Mutating a minibinder against a Paenibacillus DUF1706 protein

The target was a DUF1706 domain-containing protein from Paenibacillus, possibly a single domain of it, and the binder was a 93-residue minibinder.

Target sequence: MAIAGTWSIQDIISHIMGWDKSLTKTLIQIINDEQVSFQEQPDVQAFNDASVAFGRNMKPHELLNEAIAQRKQMIRKLKMVSELAFVRPFPNSPYTMENFLQQMFVLHDRHHKEQIMKALRAIR

Starting binder: GSVRKKEATVTVKDSDGNEYTLDIKLSVTEDSNGRPDDVQLDSLKRKKVSGPSAAKPVMAPAIPNDDGTATVKIAFQDDKGKFKLVDATVPLN

In silico complex, binder last:
């Protein structure tokens, strides 16, 4: 059942998981002292569509378990980033990992959490 | 809530003064009073190139504001790995 535009709760979870995978790649680049990239599909729409399609091939409990495992993997990589690396500006950009996460990840994650909570409240 | 489409062409500038003209398509979810309640990005395309020719959008979450607009928070990245965060504000009514 769609709860956010054309997306179901499962689609939102799949979308969050796709973003977690992308951020995990970026964290690995930082840990390895590599140039940061945000490699994805040919465009943002294609990236979102691929993430949603991935989750639609899974049973709901399998999707939830995979999403949790991916979030735990992302957190493990985040904990490996030194405090200095976390607050140091990226090469050739004025942003740090800290303010990038706050602007692009935290706000987005909070928004989707609210979408899910709102849909869950509406079931009652 | 009902879902409708919103299309906008916006011009934004990065911190280096480069302009980007963007075609943005959103799905807007309305509440029972017909007010915008939620938003989903359907597509974002760079319409013309001025400034760094290889810079392309690599992330673009759309977040509804409480004033009837949405903010699309765009990360542009060029072929040298430099990235910039740019906000585009789109009216939803």
């Amino acid at each position: 059942m769609a709860i956010a535009g054309t997306w179901s709760i499962q689609d939102i979870i799949s979308h969050i998981m796709g973003w977690d995978k992308s951020l995990t790649k970026t964290l690995i680049q930082i840990i390895n002292d590599e140039q940061v990239s945000f490699q994805e599909q040919p465009d943002v729409q294609a990236f979102n569509d691929a993430s949603v399609a991935f989750g639609r091939n899974m049973k709901p409990h399998e999707l939830l378990n995979e999403a949790i495992a991916q979030r735990k993997q992302m957190i493990r990589k985040l904990k490996m980033v030194s405090e200095l690396a976390f607050v140091r500006p990226f090469p050739n950009s004025p942003y740090t990992m800290e303010n990038f996460l706050q602007q692009m990840f935290v706000l987005h994650d909070r928004h989707h959490k609210e979408q899910i909570m709102k849909a869950l409240r509406a079931i009652r | 809530g009902s879902v409708r489409k919103k299309e906008a062409t916006v011009t934004v500038k990065d911190s280096d003064g480069n302009e980007y003209t963007l075609d943005i398509k959103l799905s807007v979810t309305e509440d029972s009073n017909g007010r915008p309640d939620d938003v989903q990005l359907d597509s974002l395309k760079r319409k013309k190139v001025s400034g760094p020719s290889a810079a392309k959008p690599v992330m673009a979450p759309a977040i509804p504001n409480d004033d009837g607009t949405a903010t699309v928070k765009i990360a542009f990245q060029d072929d040298k790995g430099k990235f910039k965060l740019v906000d585009a504000t789109v009216p939803l009514n």

The site spanned target helices bearing W19, F100, M104, L107 and H111, and loops bearing F38, F90 and Y95. The binder met it mainly with strands 3 to 6. Every structure and change in binding described here was computed rather than measured. All mutations were in the binder, and each step started from the running best and was compared with it.

1. Once M to K at position 59 and I to L at position 63 were introduced, the binder was predicted to be far weaker. On strand 4, M59 had rested against target W19, F38, F100 and M104, and I63 against L107. The variant could not be placed reliably. Burying a lysine charge among hydrophobic residues was a plausible cost, though the leucine may have contributed.

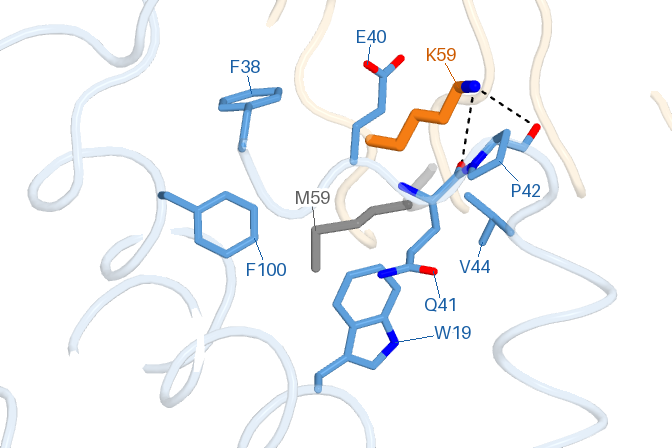
M to K at position 59 near target W19, F38 and F100, with the old side chain gray, the new one orange and target residues blue. These views use one predicted model apiece and draw its polar contacts as dashes; the text follows the consensus of the predictions, so the two can differ.

2. Against the running best, V to H at position 58, F to Y at position 83 and L to F at position 85 were predicted to be far worse. V58 had touched target F38, while F83 and L85 on strand 6 shared Y95 and F100. With no trustworthy model of the new complex, no single mutation could be blamed.

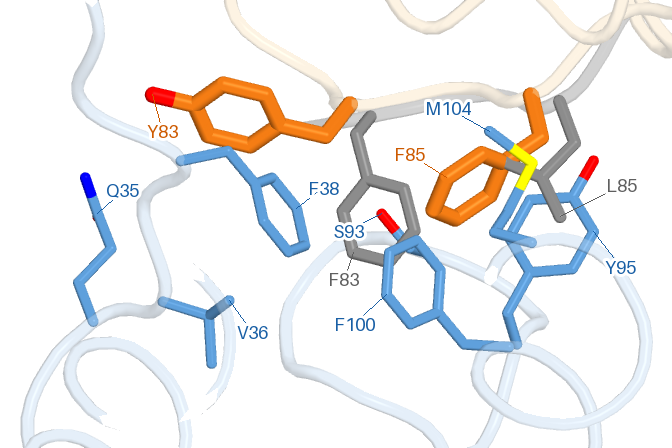
F to Y at position 83 and L to F at position 85, overlaid on the earlier pose near target F38, Y95 and F100.

3. The short version for A to F at position 62 and K to F at position 80 was much poorer predicted binding. A62 had grazed target H111, and the loop residue K80 had hydrogen-bonded to Q35 through its backbone. The variant's placement was uncertain, and these sparse contacts did not explain the loss.

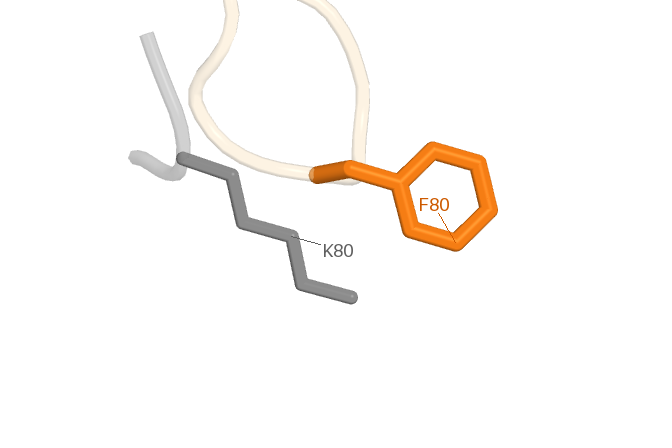
K to F at position 80, overlaid on the earlier pose, with no target residue close enough to draw.

4. Changing A to L at position 60, K to S at position 80 and G to Q at position 81 would, on this prediction, make binding much weaker. A60 had sat against target V44, and K80 and G81 beside Q35. No dependable binding arrangement emerged. Enlarging the alanine or losing glycine's flexibility may have disturbed the fit.

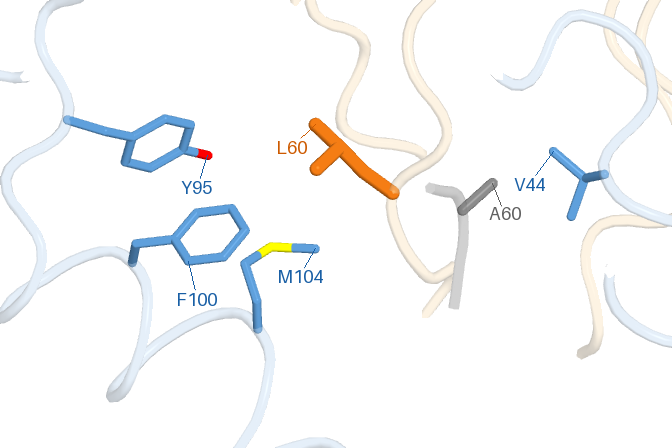
A to L at position 60, with target V44, Y95, F100 and M104.

5. For P to I at position 57, A to Y at position 75 and K to H at position 82, predicted binding was lower. P57 had brushed target V44, A75 on strand 5 had scarcely reached M104, and K82 had leaned on N92. Tyrosine may have been too bulky, but the new geometry was too uncertain to tell.

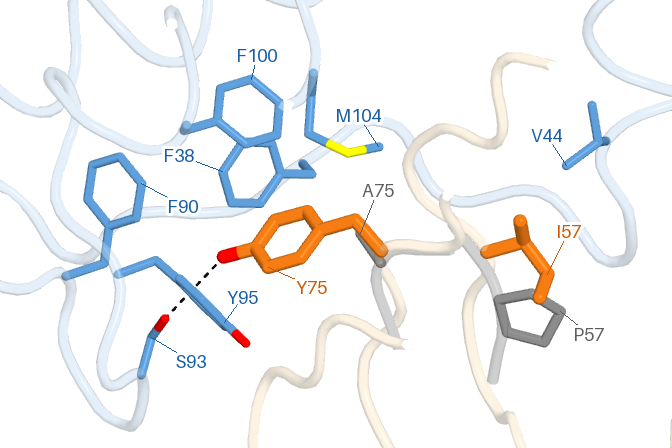
A to Y at position 75 and P to I at position 57, with target F38, V44, F100 and M104.

6. When D to G at position 42, G to K at position 81 and L to K at position 85 were introduced, the predicted complex was far weaker. D42 had formed a backbone hydrogen bond with target Q45, and L85 had covered Y95, F100, Q103 and M104. No convincing fit was found, perhaps because lysine brought charge to that largely nonpolar patch.

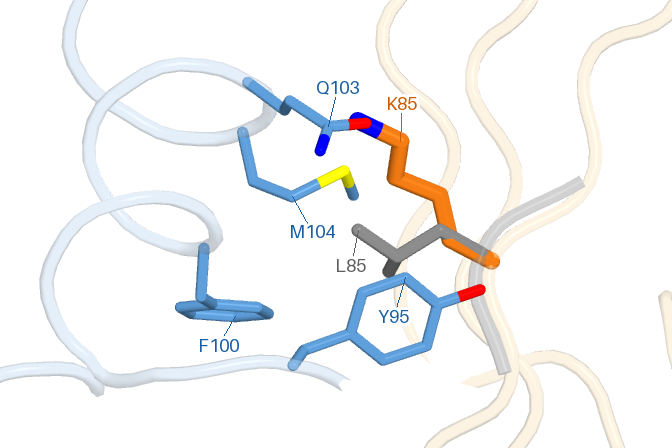
L to K at position 85, overlaid on the earlier pose near target Y95, F100, Q103 and M104.

7. Once A to L at position 75 and F to I at position 83 were introduced, the binder was predicted to be far tighter. Where alanine had only skimmed target M104, L75 lay against F38, Y95, F100 and M104. I83 gave up F100 but kept F38, F90, Y95 and the backbone hydrogen bond to S93. Binder M59 traded target M104 for F47. The leucine probably filled a hydrophobic gap, perhaps helped by the smaller isoleucine. Both were carried forward.

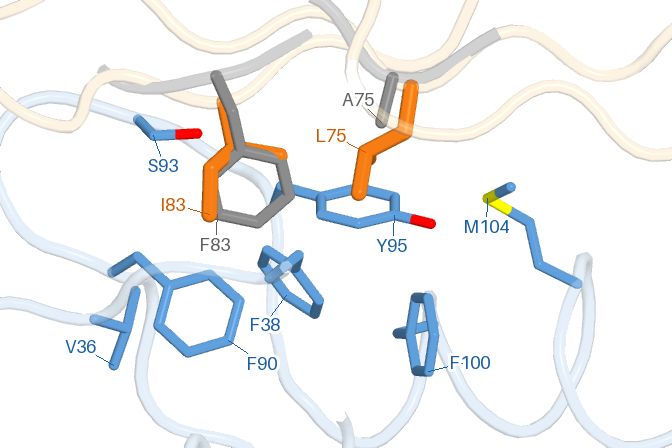
F to I at position 83 and A to L at position 75, with target F38, F90, Y95, F100 and M104.

8. Relative to the new running best, D to E at position 38, L to F at position 41 and V to F at position 58 were computed to be far worse. Binder D38 had hydrogen-bonded to target H111 and Q115, L41 had touched V44, and V58 had lain against Q39. The variant had no reliable placement, possibly because the larger side chains crowded these contacts.

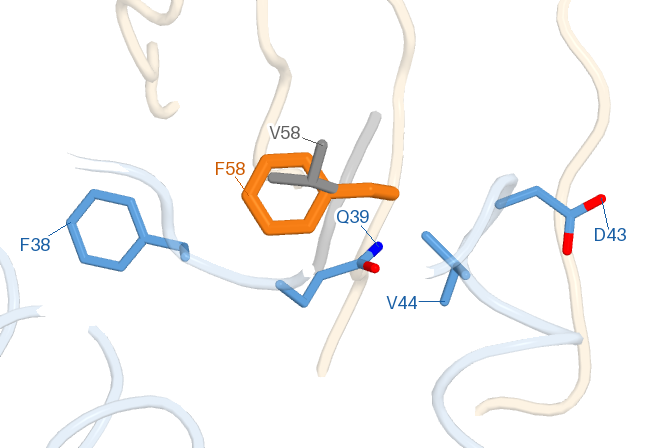
V to F at position 58, overlaid on the earlier pose near target F38, Q39, D43 and V44.

9. In short, K to Q at position 45, V to S at position 58 and M to F at position 59 gave much worse predicted binding. Binder K45 had been marginal, but V58 had contacted target Q39, and M59 had nestled among W19, F38, F47 and F100. The new complex was poorly defined. A rigid ring may have suited that hollow less than flexible methionine.

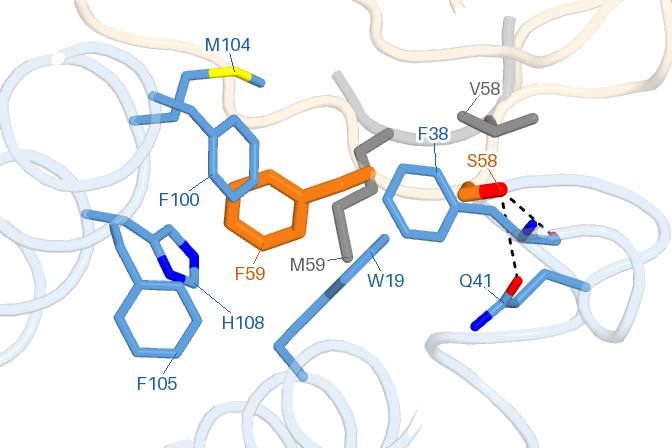
M to F at position 59 and V to S at position 58, with target W19, F38, F100 and M104.

10. Changing D to E at position 37, D to K at position 42 and P to T at position 61 would, by prediction, make binding stronger. E37 preserved the salt bridge to target K118, and K42 lightly touched W7, Q45 and N48. T61 kept W19 and H108 but lost M104. Binder L41 gained a backbone hydrogen bond to target N48, possibly reflecting a better-seated strand 3. All three were kept, with none individually credited.

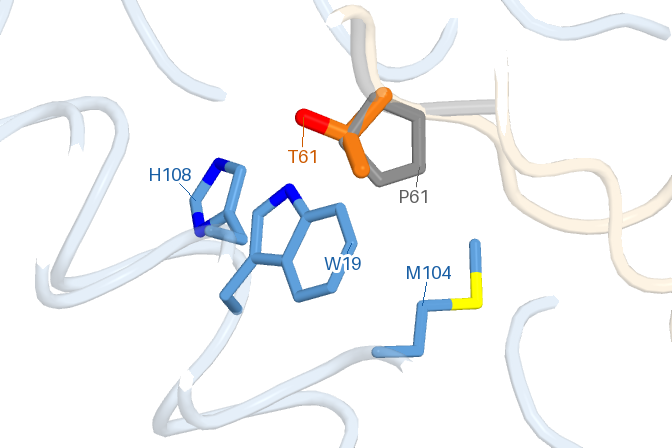
P to T at position 61, with target W19, M104 and H108.

11. For S to T at position 27 and I to V at position 63, predicted binding was steady. T27 on strand 2 sat more closely against target G5, and V63 touched L107 and H111 as isoleucine had. Adding one methyl group and removing another apparently mattered little, and the running best stood.

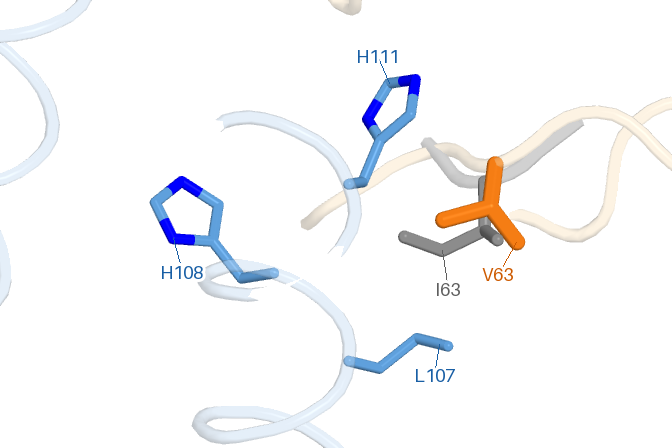
I to V at position 63, with target L107, H108 and H111.

12. When K to N at position 80 and K to E at position 84 were introduced, the modelled complex was tighter. N80, like the lysine, only grazed the target near Q35. E84 on strand 6 brushed P94 and Y95, where K84 had made no lasting contact. These light touches hardly explained the gain, though binder Q77 also gained a hydrogen bond to the target F38 backbone. Both mutations joined the running best.

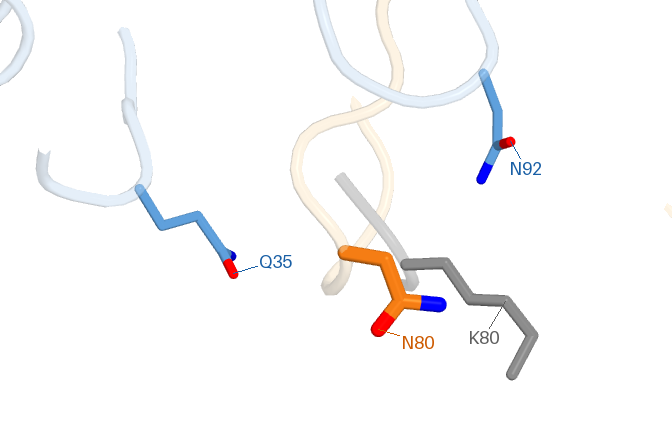
K to N at position 80, with target Q35 and N92.

13. Once L to I at position 44 and A to E at position 60 were introduced, the binder was expected to be far weaker. Binder I44 stayed marginal, and E60 still met target V44, now putting a charge against a nonpolar side chain. That mismatch was a likely cost, and binder D79 also lost its backbone hydrogen bond to target Q35.

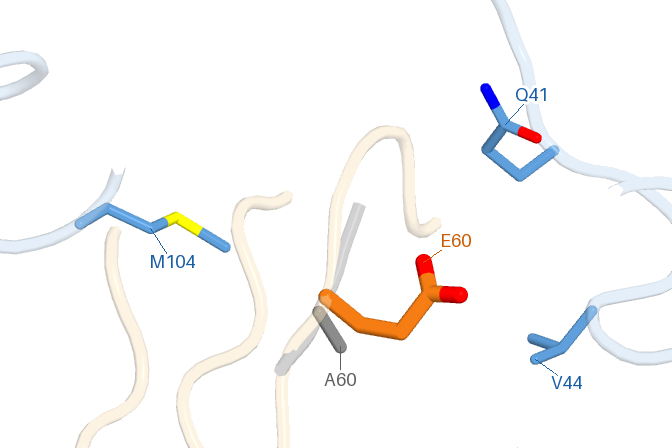
A to E at position 60, with target Q41, V44 and M104.

14. Compared with the running best, D to H at position 38 and Q to W at position 40 were predicted to be worse. On strand 3, H38 touched target Q115 and K118 but lacked aspartate's hydrogen bonds to H111 and Q115. W40 kept W7 and added H112. The extra surface apparently did not repay the lost polar bonds.

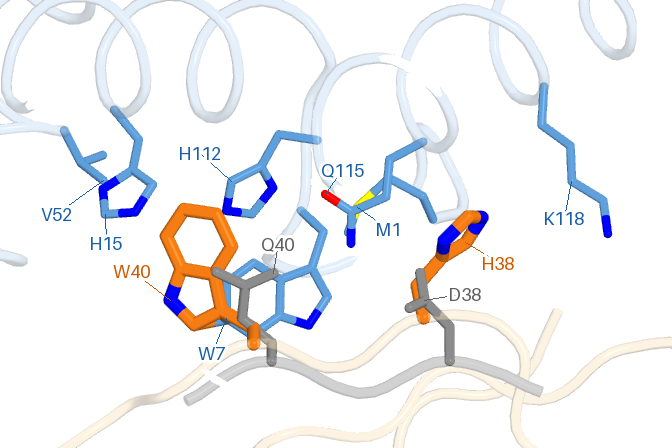
Q to W at position 40 and D to H at position 38, with target W7, H112, Q115 and K118.

15. The short version for K to S at position 73 and L to A at position 75 was far poorer predicted binding. K73 had hydrogen-bonded to the target Q103 backbone and stretched across Q103, M104 and L107, whereas serine hardly reached the surface. A75 kept M104 but lost F38 and F100. Shortening both strand 5 residues probably hollowed out the interface.

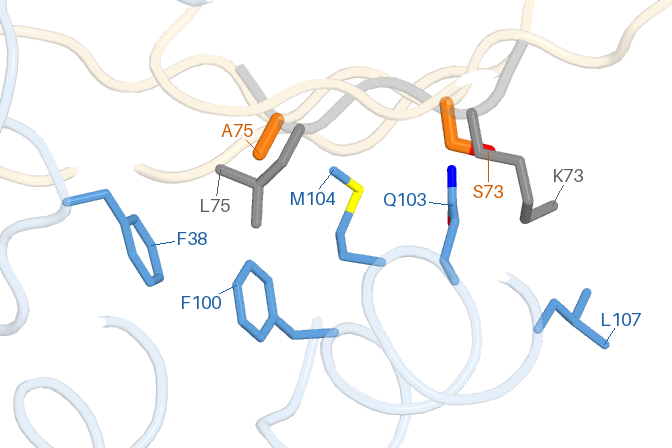
K to S at position 73 and L to A at position 75, with target F38, F100, Q103, M104 and L107.

16. On this prediction, P to V at position 57 and L to F at position 85 would leave binding about the same. V57 remained peripheral. F85 kept target Y95, N99 and F100, swapped Q103 for M104 and lost the backbone hydrogen bond to Y95. The ring seemed tolerable here, suggesting other causes in step 2, although that binder differed elsewhere. Neither mutation was kept.

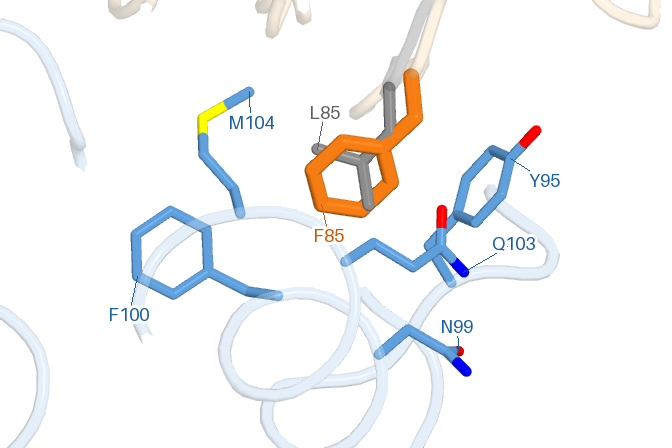
L to F at position 85, with target Y95, N99, F100, Q103 and M104.

17. For L to M at position 75 and D to Q at position 79, computed binding was essentially unchanged. M75 covered target F38, F100 and M104 as leucine had, consistent with their similar size and hydrophobicity. Q79 kept the loop's backbone hydrogen bond to Q35. The running best was retained.

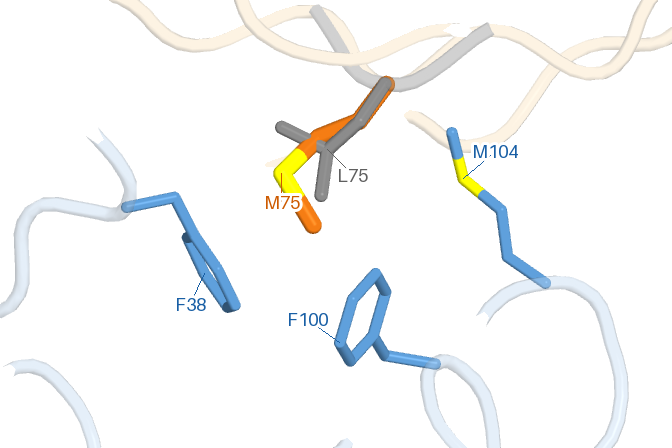
L to M at position 75, with target F38, F100 and M104.

The best design overall came from step 12 and carried E37, K42, T61, L75, N80, I83 and E84. It was predicted to bind far better than the start, with a confidently modelled interface.

Final binder: GSVRKKEATVTVKDSDGNEYTLDIKLSVTEDSNGRPEDVQLKSLKRKKVSGPSAAKPVMATAIPNDDGTATVKILFQDDNGKIELVDATVPLN

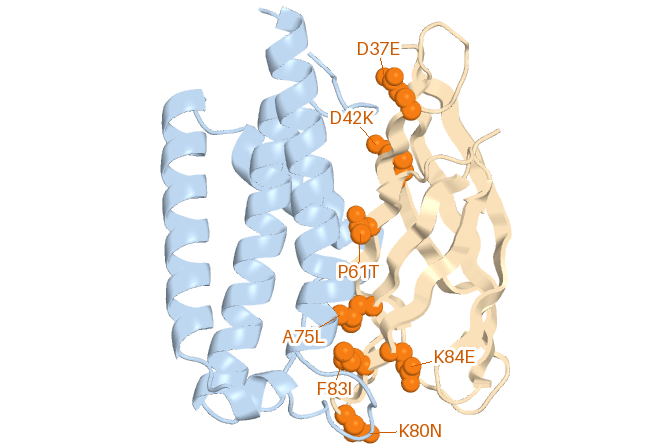
The final complex, with the target pale blue, the binder pale orange and side chains that differ from the start as orange spheres.

The predictions favored a hydrophobic center against target W19, F38, F90, Y95, F100 and M104. The binder supplied it with methionine at 59, leucine or methionine at 75, isoleucine at 83 and leucine or phenylalanine at 85. Around it, they favored a small residue at 60, isoleucine or valine at 63, a long lysine at 73, aspartate at 38 for target H111 and Q115, and an acid at 37 for target K118.

They disfavored variants that put charge at binder positions 59, 60 or 85, replaced V58 or D38, placed an aromatic ring at 59 or 75, or shortened 73 and 75 together. Because mutations always came in groups, each single-position preference remained an inference.